# A minibinder interface on damage-inducible protein DinB

The binder covered a largely helical surface of DinB, where valine and leucine side chains lay beside a group of histidines, with loops and charged residues around the margins.

Target sequence: MDYEFIAIPDAEIPRAREPIFQHLVNSYVSEANKTVSMWRAVPDDLLEYKPHEKTNSIRTILVHQLLSERRFFNQFVGTREPAVEELLPAGEKPLVQAYLEKYLWLVRNRLPQLAAGTSEWWLENRPFFGGLERERIWIFWRRVLHTCHHRTQVQSWLRLAGQHVPAIYGPSGDVKWAEADPTYSLEAAKRGG

Starting binder: GESLEDIVQEAIKEGGDDDPFFLYDAVDLAQYAEKDLSEDPSAVGKVTPVVNFYVDLYSEKQMEVLRRAAALMSPEVQAVVEEAIANAERARAQ

The two are predicted to dock like this:
């Protein structure tokens, strides 16, 4: 299938303790499913692909996402996260599936903690880079958006490497809608997340 | 005293990175090693392969950040880090 792979279906999204924050939990899951969809499109033999000497390889981007996802939430947002050593994907030369499994494990471990957040918790100031302070909710969004940034690097590098790019925000250059573009109707848009 | 944040910020200011926040991965790795080895110095057998795995993927700049971070830590961490960097450098010279 050329469309988004739903690793965490709507039925598994926990109810937020305060309804106003349900949007945060929903958006986090939606972005996680898109990240999984893009990572799973990477052929194992392209993990070392670098389009330029100054870029990181795809493997290095995946490793960075695991470490950064864990660190950002643990250190700045304040969720309880697995030990860094537990992020070592299985095998001496791990394949894409091993990185996907670690990413999803982090996401699933975190979901109940995000859902339990109160207004006081989300609006609390936390230490951030450079001695700055930011509200926990701001730091949460900063992390989510930065994940999208690195996911877009992977997408672009798949395109440059001549690989198929899945449709995670509507059609791609490889995937055409058979019926309606999600942007044509509210019903179509709801299907893609 | 130089802090871990100072080490990363100096490396970022040197430039030449498309995505300089990857440099924080190196600090995180050093802190992982310090935590485990400070609790149990005999854990070197568990820590070493993790450090080797990540260092094998590091840029020269990430290795320098890692070395500088480890210098603020125990001799056990310094030893593990220097060996991993030496291994990665030997592998790349071949």
């Amino acid at each position: 299938m050329d469309y988004e792979f739903i690793a965490i279906p709507d039925a598994e999204i926990p109810r937020a303790r305060e309804p106003i924050f349900q949007h945060l939990v929903n958006s986090y899951v939606s972005e996680a499913n898109k990240t999984v969809s893009m990572w799973r499109a990477v052929p194992d033999d392209l993990l070392e692909y670098k389009p330029h000497e100054k870029t990181n390889s795809i493997r290095t981007i995946l490793v960075h996402q695991l470490l950064s996802e864990r660190r950002f939430f643990n250190q700045f947002v304040g969720t309880r996260e697995p030990a860094v050593e537990e992020l070592l994907p299985a095998g001496e030369k791990p394949l894409v599936q091993a990185y996907l499994e670690k990413y999803l494990w982090l996401v699933r471990n975190r979901l109940p903690q995000l859902a339990a957040g109160t207004s006081e918790w989300w609006l609390e100031n936390r230490p951030f880079f450079g001695g700055l302070e930011r509200e926990r909710i701001w730091i949460f969004w900063r992390r989510v958006l930065h994940t999208c940034h690195h996911r877009t690097q992977v997408q672009s590098w798949l395109r440059l490497a001549g690989q198929h790019v899945p449709a995670i925000y509507g059609p791609s250059g490889d995937v055409k809608w058979a019926e309606a573009d999600p942007t044509y109707s509210l019903e179509a848009a709801k299907r893609g997340g | 005293g130089e802090s871990l944040e100072d080490i990363v910020q100096e490396a970022i200011k040197e430039g030449g990175d498309d995505d300089p926040f990857f440099l924080y991965d190196a600090v995180d790795l050093a802190q992982y090693a310090e935590k485990d080895l400070s609790e149990d110095p005999s854990a070197v057998g568990k820590v070493t392969p993790v450090v080797n795995f990540y260092v094998d993927l590091y840029s020269e700049k990430q290795m320098e950040v890692l070395r500088r971070a480890a210098a603020l830590m125990s001799p056990e961490v310094q030893a593990v880090v220097e060996e991993a960097i030496a291994n990665a450098e030997r592998a790349r010279a071949q």

Every effect reported here rests on a computed assessment of a predicted interface, so neither structures nor outcomes were measured. All mutations were in the binder, and each mutant was made from and compared with the best design so far, called the reference.

## The aromatic residues and the edge of helix 2

Tyr24→Phe removed the hydroxyl from a helix 2 ring that rested against target Arg71 and Phe129. Predicted binding was essentially unchanged, and the starting design remained the reference. Phenylalanine kept the same neighbours, suggesting that the ring was sufficient in this setting.

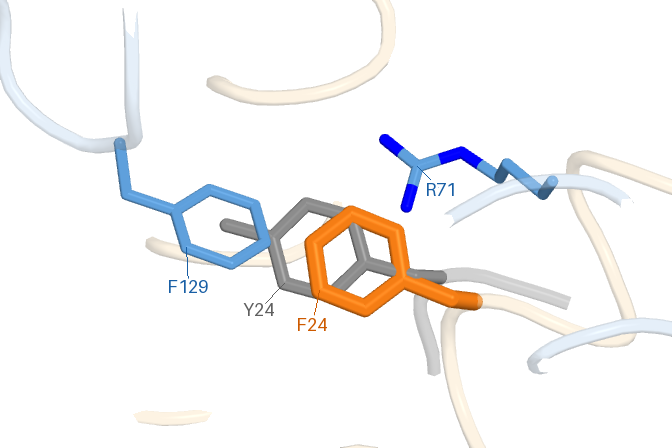
Tyr24→Phe is shown with the old side chain in gray, the new one in orange, and target Arg71 and Phe129 in blue. Each close-up shows one of several predicted models, with close polar atoms joined by dashes; some don't hold up in repeat predictions, and the text doesn't count them.

Asp19→Gln and Tyr54→Leu were made together. Asp19, in a loop, grazed target Asn56, His149, His150 and Gln153, while Tyr54 on helix 3 lay against target Val63 and Leu67. The mutant was predicted to bind more weakly and was dropped. It could not be placed reliably on DinB, and the loss could not be assigned to either mutation alone.

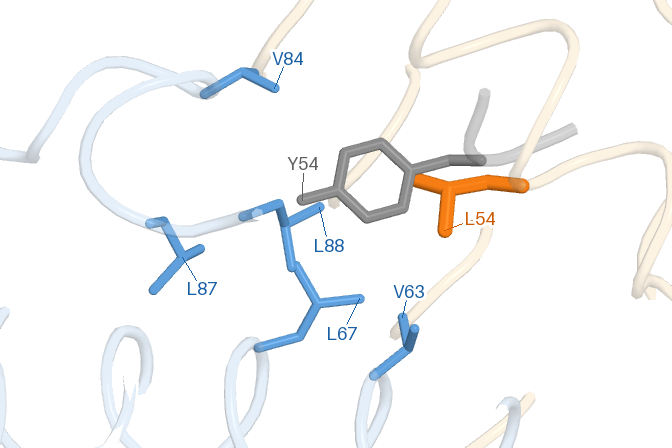
Tyr54→Leu appears with target Val63, Leu67, Val84, Leu87 and Leu88.

Asp36→Lys reversed a negative charge on helix 2 that sat close to target Glu85. This mutant was predicted to bind more tightly and became the reference. Lys36 formed a salt bridge with Glu85, so the gain probably came from turning repulsion into attraction. Elsewhere, binder Phe21 met target Phe129, and binder Asp56 paired with target Lys93.

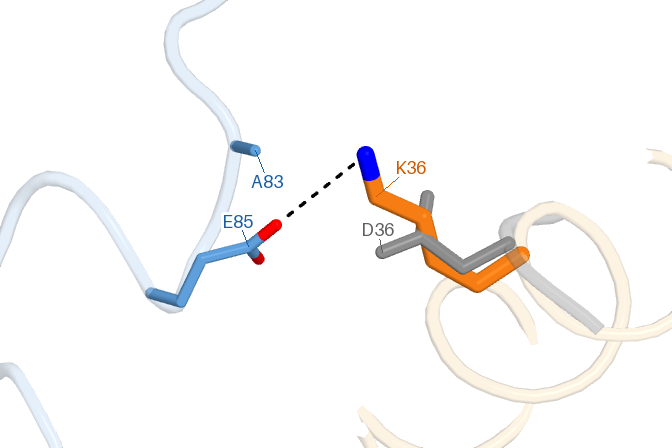
Asp36→Lys is drawn beside target Ala83 and Glu85.

One helical turn away, Tyr32→Ser replaced a ring that touched target Val84 and Glu85. Tighter binding was predicted, and the serine was carried forward. It still contacted Val84, while binder Val50 reached target Leu88 and the Asp56 salt bridge disappeared. A smaller side chain may have let this edge settle more comfortably against DinB.

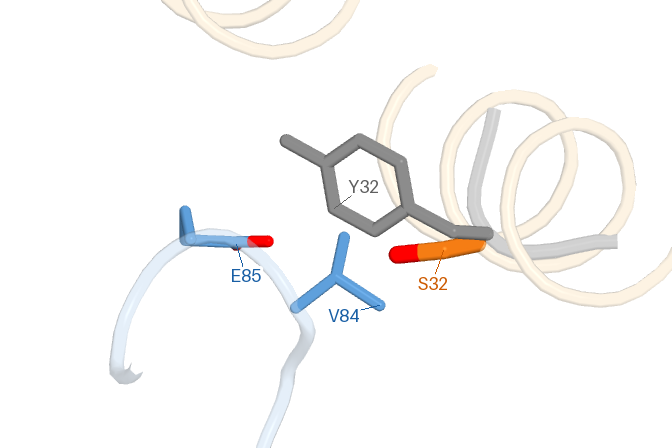
Tyr32→Ser is shown with target Val84 and Glu85.

## The surface around target Val63 and His64

Tyr54→Val shortened a residue that now touched target Val63, Leu67, Val84 and Leu88 and hydrogen-bonded to the Val84 backbone. The mutant was predicted to bind more weakly, so tyrosine stayed. Valine reached only Val63, and neighbouring binder residues Val50 and Phe53 also lost contacts. New interactions along helix 2 apparently did not make up for the missing ring and hydroxyl.

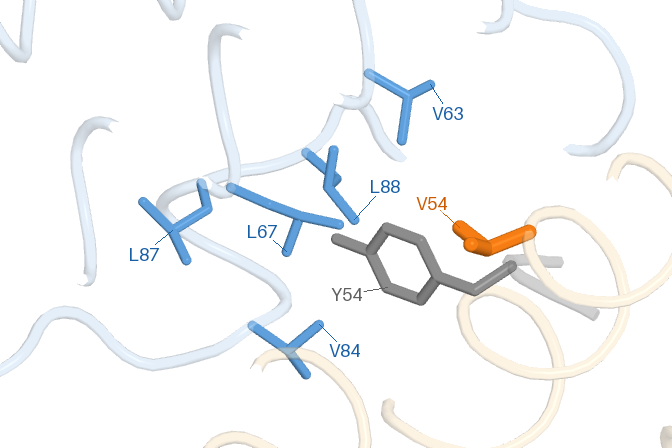
Tyr54→Val appears among target Val63, Leu67, Val84, Leu87 and Leu88.

Asp25→Arg changed a helix 2 residue that hydrogen-bonded to target His64, lay against Leu67 and formed a salt bridge with Arg71. Predicted binding was far weaker, and the mutation was discarded. No dependable pose emerged, but a long, positive side chain would plausibly suit a site next to Arg71 poorly.

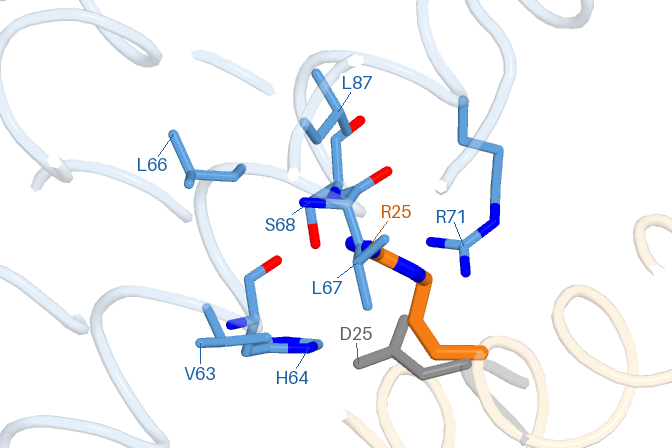
Asp25→Arg is laid onto the reference pose, near target His64, Leu67 and Arg71.

Asp25→Leu put a nonpolar side chain of similar size at the same site, among target His64, Leu67 and Arg71. This mutant too was predicted to bind far more weakly, and Asp25 was retained. The binder's placement was again uncertain. Since both arginine and leucine fared badly, the likeliest shared cause was loss of the carboxylate and its polar interactions.

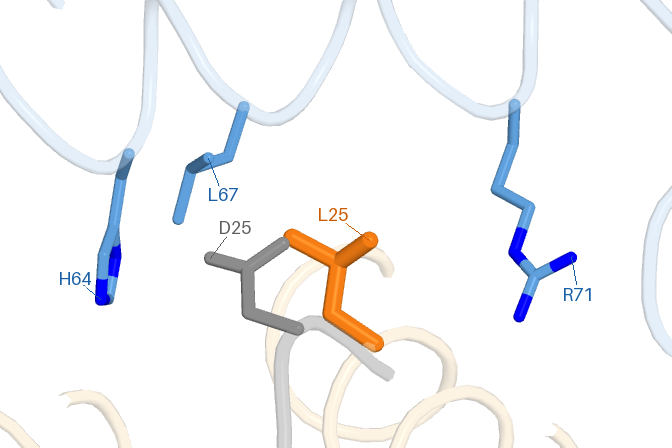
Asp25→Leu is drawn with target His64, Leu67 and Arg71.

On helix 3, Phe53→Val removed a ring nestled among target Val63, Leu88, Pro89 and Pro94. The prediction was for weaker binding, and the reference stood. The binder shifted, leaving Val53 against target Arg59 and Lys93 and breaking the salt bridge from binder Lys36 to target Glu85. The ring therefore seemed to help hold the whole binder in position.

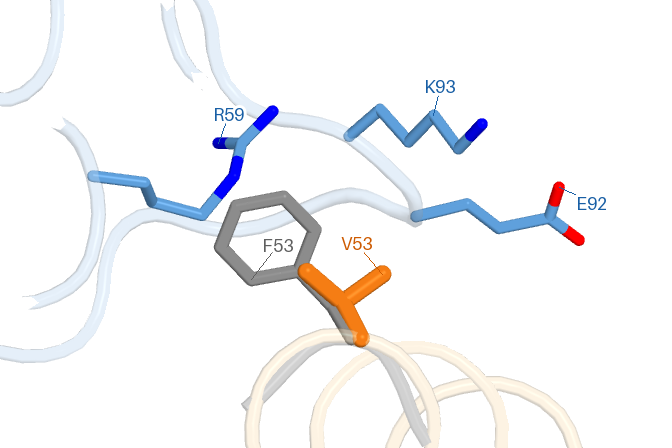
Phe53→Val is shown with the old binder laid onto the new pose, beside target Arg59, Glu92 and Lys93.

## Helix 2 and target Phe129

Phe21→Asp and Lys35→Glu together placed acids at well-separated points on helix 2. Phe21 had leaned on target Phe129, and Lys35 had sat near the similarly charged target Arg80. The double mutant was predicted to bind more tightly, and both mutations entered the reference. Asp21 kept the Phe129 contact, formed a salt bridge with target Arg142 and hydrogen-bonded to target His146, while Glu35 paired with Arg80. Better charge matching was a plausible cause, though neither mutation was tested alone.

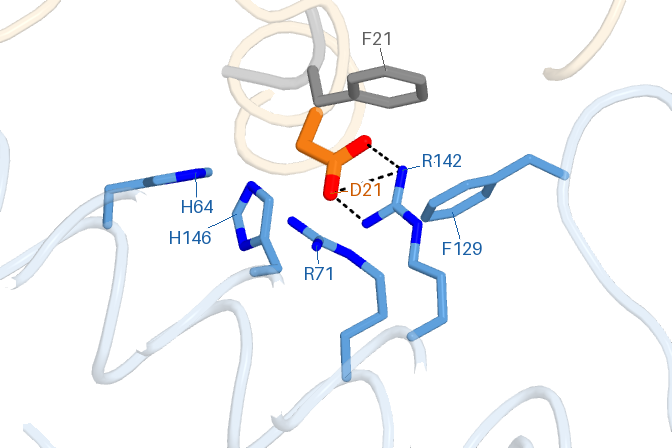
Phe21→Asp appears with target Phe129, Arg142 and His146.

Tyr24→Phe was then made in this reference, where the tyrosine rested on target Phe129. This time the mutant was predicted to bind more weakly, and it was not kept. Phenylalanine still touched Phe129, so the contacts did not explain the loss. The effect of removing the hydroxyl evidently depended on the rest of the binder.

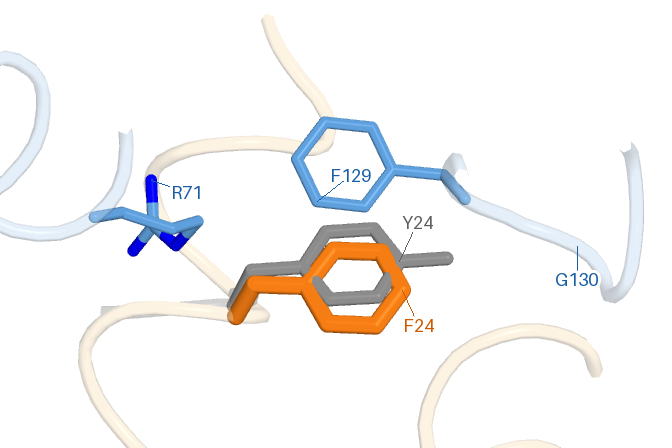
Tyr24→Phe is drawn beside target Arg71, Phe129 and Gly130.

## The patch around target Val84 and Leu88

Tyr54→Trp enlarged the ring that covered target Val63, Leu67, Val84 and Leu88 and hydrogen-bonded to the Val84 backbone. Far weaker binding was predicted, leaving the reference unchanged. Tryptophan kept those nonpolar contacts and added target Leu87, but lacked the hydrogen bond. Taken with the valine mutant, this suggested that the site favored tyrosine's particular shape and hydroxyl over sheer hydrophobic area.

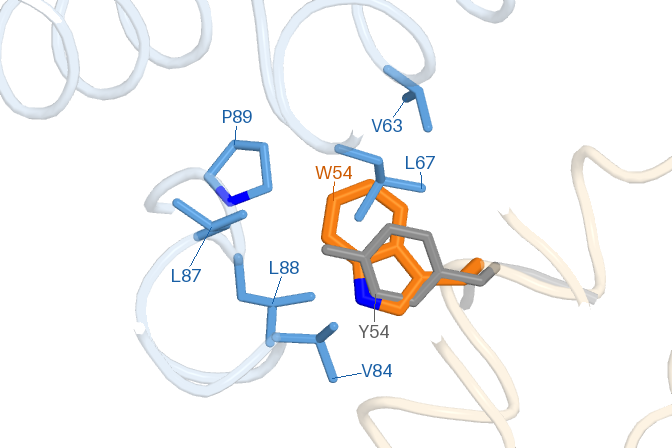
Tyr54→Trp is shown among target Val63, Leu67, Val84, Leu87 and Leu88.

Leu29→Glu introduced a charge at a helix 2 position that only brushed target Val84. The mutant was predicted to bind far more weakly and was set aside. Glu29 found no lasting partner on DinB, binder Asp19 traded its hydrogen bonds to target His146 and His150 for one to Gln153, and binder Asp21 left target Phe129. Leucine may have supported the binder's own helix packing, which a partly buried charge would disturb.

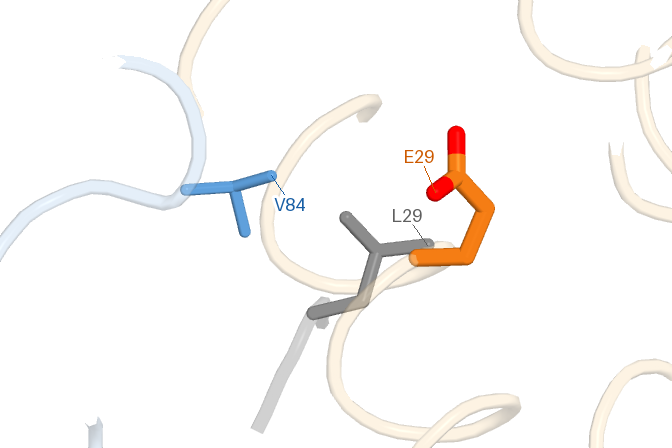
Leu29→Glu appears next to target Val84.

Phe53→Leu substituted an aliphatic side chain for the ring that met target Val63, Leu88, Pro89 and Pro94. Predicted binding weakened, so phenylalanine stayed. Leucine touched only Pro94, while binder Glu35 lost its salt bridge and binder Tyr54 its backbone hydrogen bond. Like valine, leucine was probably too small to span this patch.

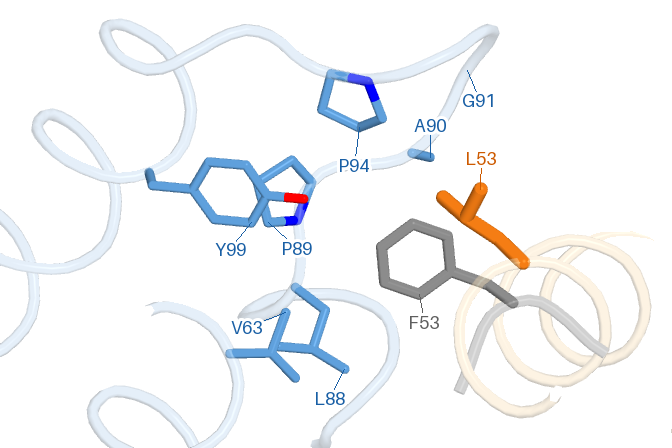
Phe53→Leu is drawn with target Val63, Leu88, Pro89 and Pro94.

## The target histidines and the rim at Asn56 and Arg59

Asp21→Leu replaced the acid that touched target Phe129, paired with Arg142 and hydrogen-bonded to His146. The mutant was predicted to bind about as tightly as the reference, which was retained. Leucine lay against Phe129 and His146 without the polar bonds. Those bonds thus appeared dispensable, or replaceable by nonpolar contact, a reason not to credit them with the earlier double mutant's gain.

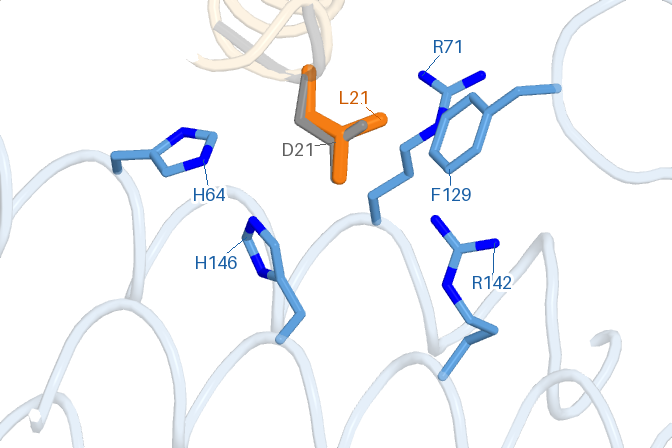
Asp21→Leu is shown beside target Phe129, Arg142 and His146.

Asp21→Gln and Phe53→Gly combined a neutral amide at the site facing target Phe129, Arg142 and His146 with removal of the ring from target Val63, Leu88, Pro89 and Pro94. Binding was predicted to be far weaker, and neither mutation was kept. Gln21 preserved the aspartate's contacts except for the salt bridge, whereas Gly53 made no consistent contact. The earlier single mutants pointed to the missing ring as the likelier cause, although this pair could not separate the effects.

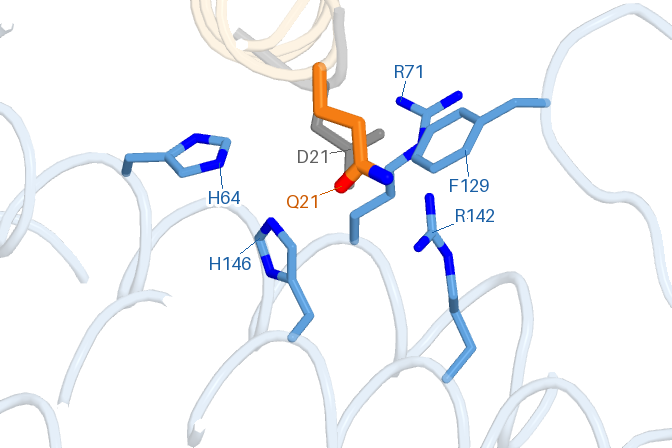
Asp21→Gln appears with target Phe129, Arg142 and His146.

Phe22→Tyr added a hydroxyl to a helix 2 ring lying against target Asn56, His64 and His150. The mutant was predicted to bind more tightly and took over as the reference. Tyr22 held those contacts and gained a hydrogen bond to Asn56. The hydroxyl probably helped by engaging a polar neighbour without costing the ring its fit.

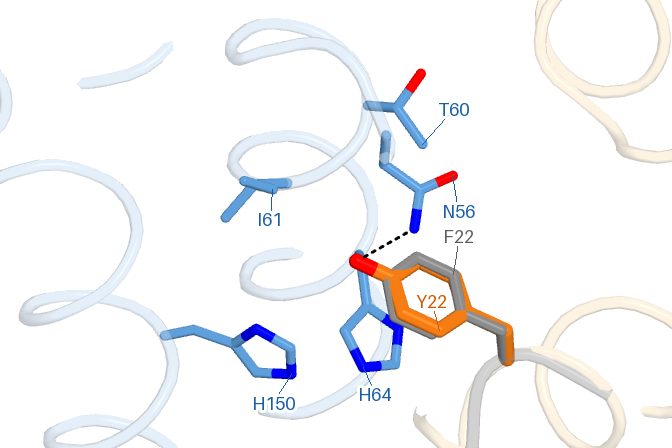
Phe22→Tyr is drawn among target Asn56, His64 and His150.

Leu57→Tyr put an aromatic ring at a helix 3 position touching target Arg59 and Val63. Predicted binding became far weaker, and leucine was retained. Tyr57 hydrogen-bonded to Arg59 but no longer met Val63; binder Phe53 also lost target Pro89, and binder Tyr54 lost its bond to the target Val84 backbone. The bulkier residue may have gained its hydrogen bond at the cost of unsettling its neighbours.

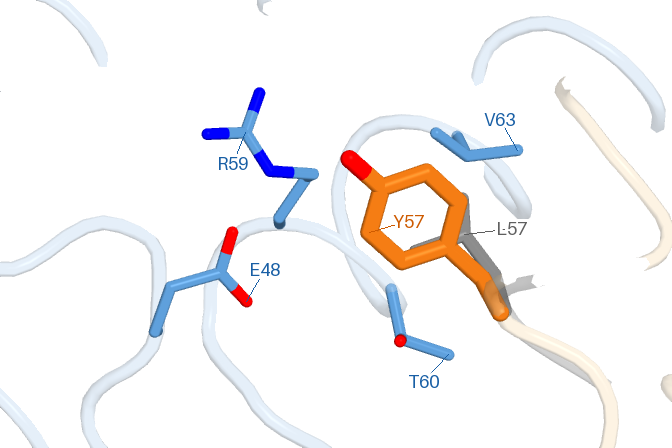
Leu57→Tyr is shown with target Glu48, Arg59, Thr60 and Val63.

## The whole interface

The best design carried Phe21→Asp, Phe22→Tyr, Tyr32→Ser, Lys35→Glu and Asp36→Lys. It was predicted to bind far more tightly than the starting binder, with a confidently modelled interface.

Final binder: GESLEDIVQEAIKEGGDDDPDYLYDAVDLAQSAEEKLSEDPSAVGKVTPVVNFYVDLYSEKQMEVLRRAAALMSPEVQAVVEEAIANAERARAQ

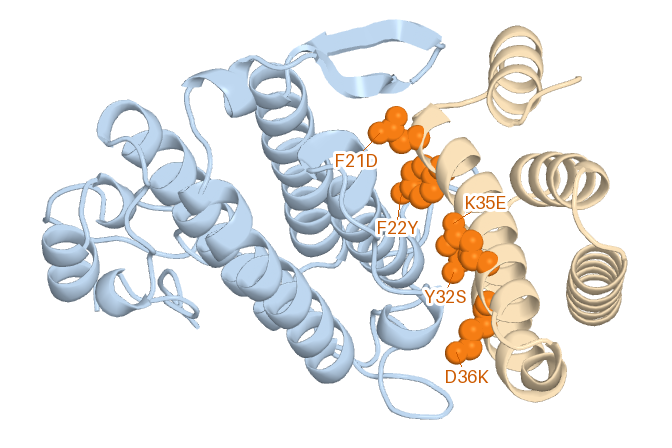
The final complex is shown with DinB in pale blue, the binder in pale orange, and side chains that differ from the start as orange spheres.

On binder helix 3, the predictions favored a closely fitted hydrophobic face: Phe53 spanning target Val63, Leu88, Pro89 and Pro94, Tyr54 covering Val63 and Leu67 while bonding to the target Val84 backbone, and Leu57 against Arg59 and Val63. On helix 2, they favored a carboxylate at position 25 for target His64 and Arg71, tyrosines at 22 and 24 for target Asn56 and Phe129, and a small residue at 32 beside target Val84. Position 21 accepted either aspartate or leucine.

At the edge, the predictions favored a positive residue at binder position 36, opposite target Glu85. An acid near target Arg80 was less firmly supported, and in the final model binder Glu39 supplied it in place of Glu35. The changes to avoid were shrinking binder Phe53, resizing Tyr54, enlarging Leu57, removing the Asp25 carboxylate and putting an acid at Leu29, even though that leucine hardly met the target.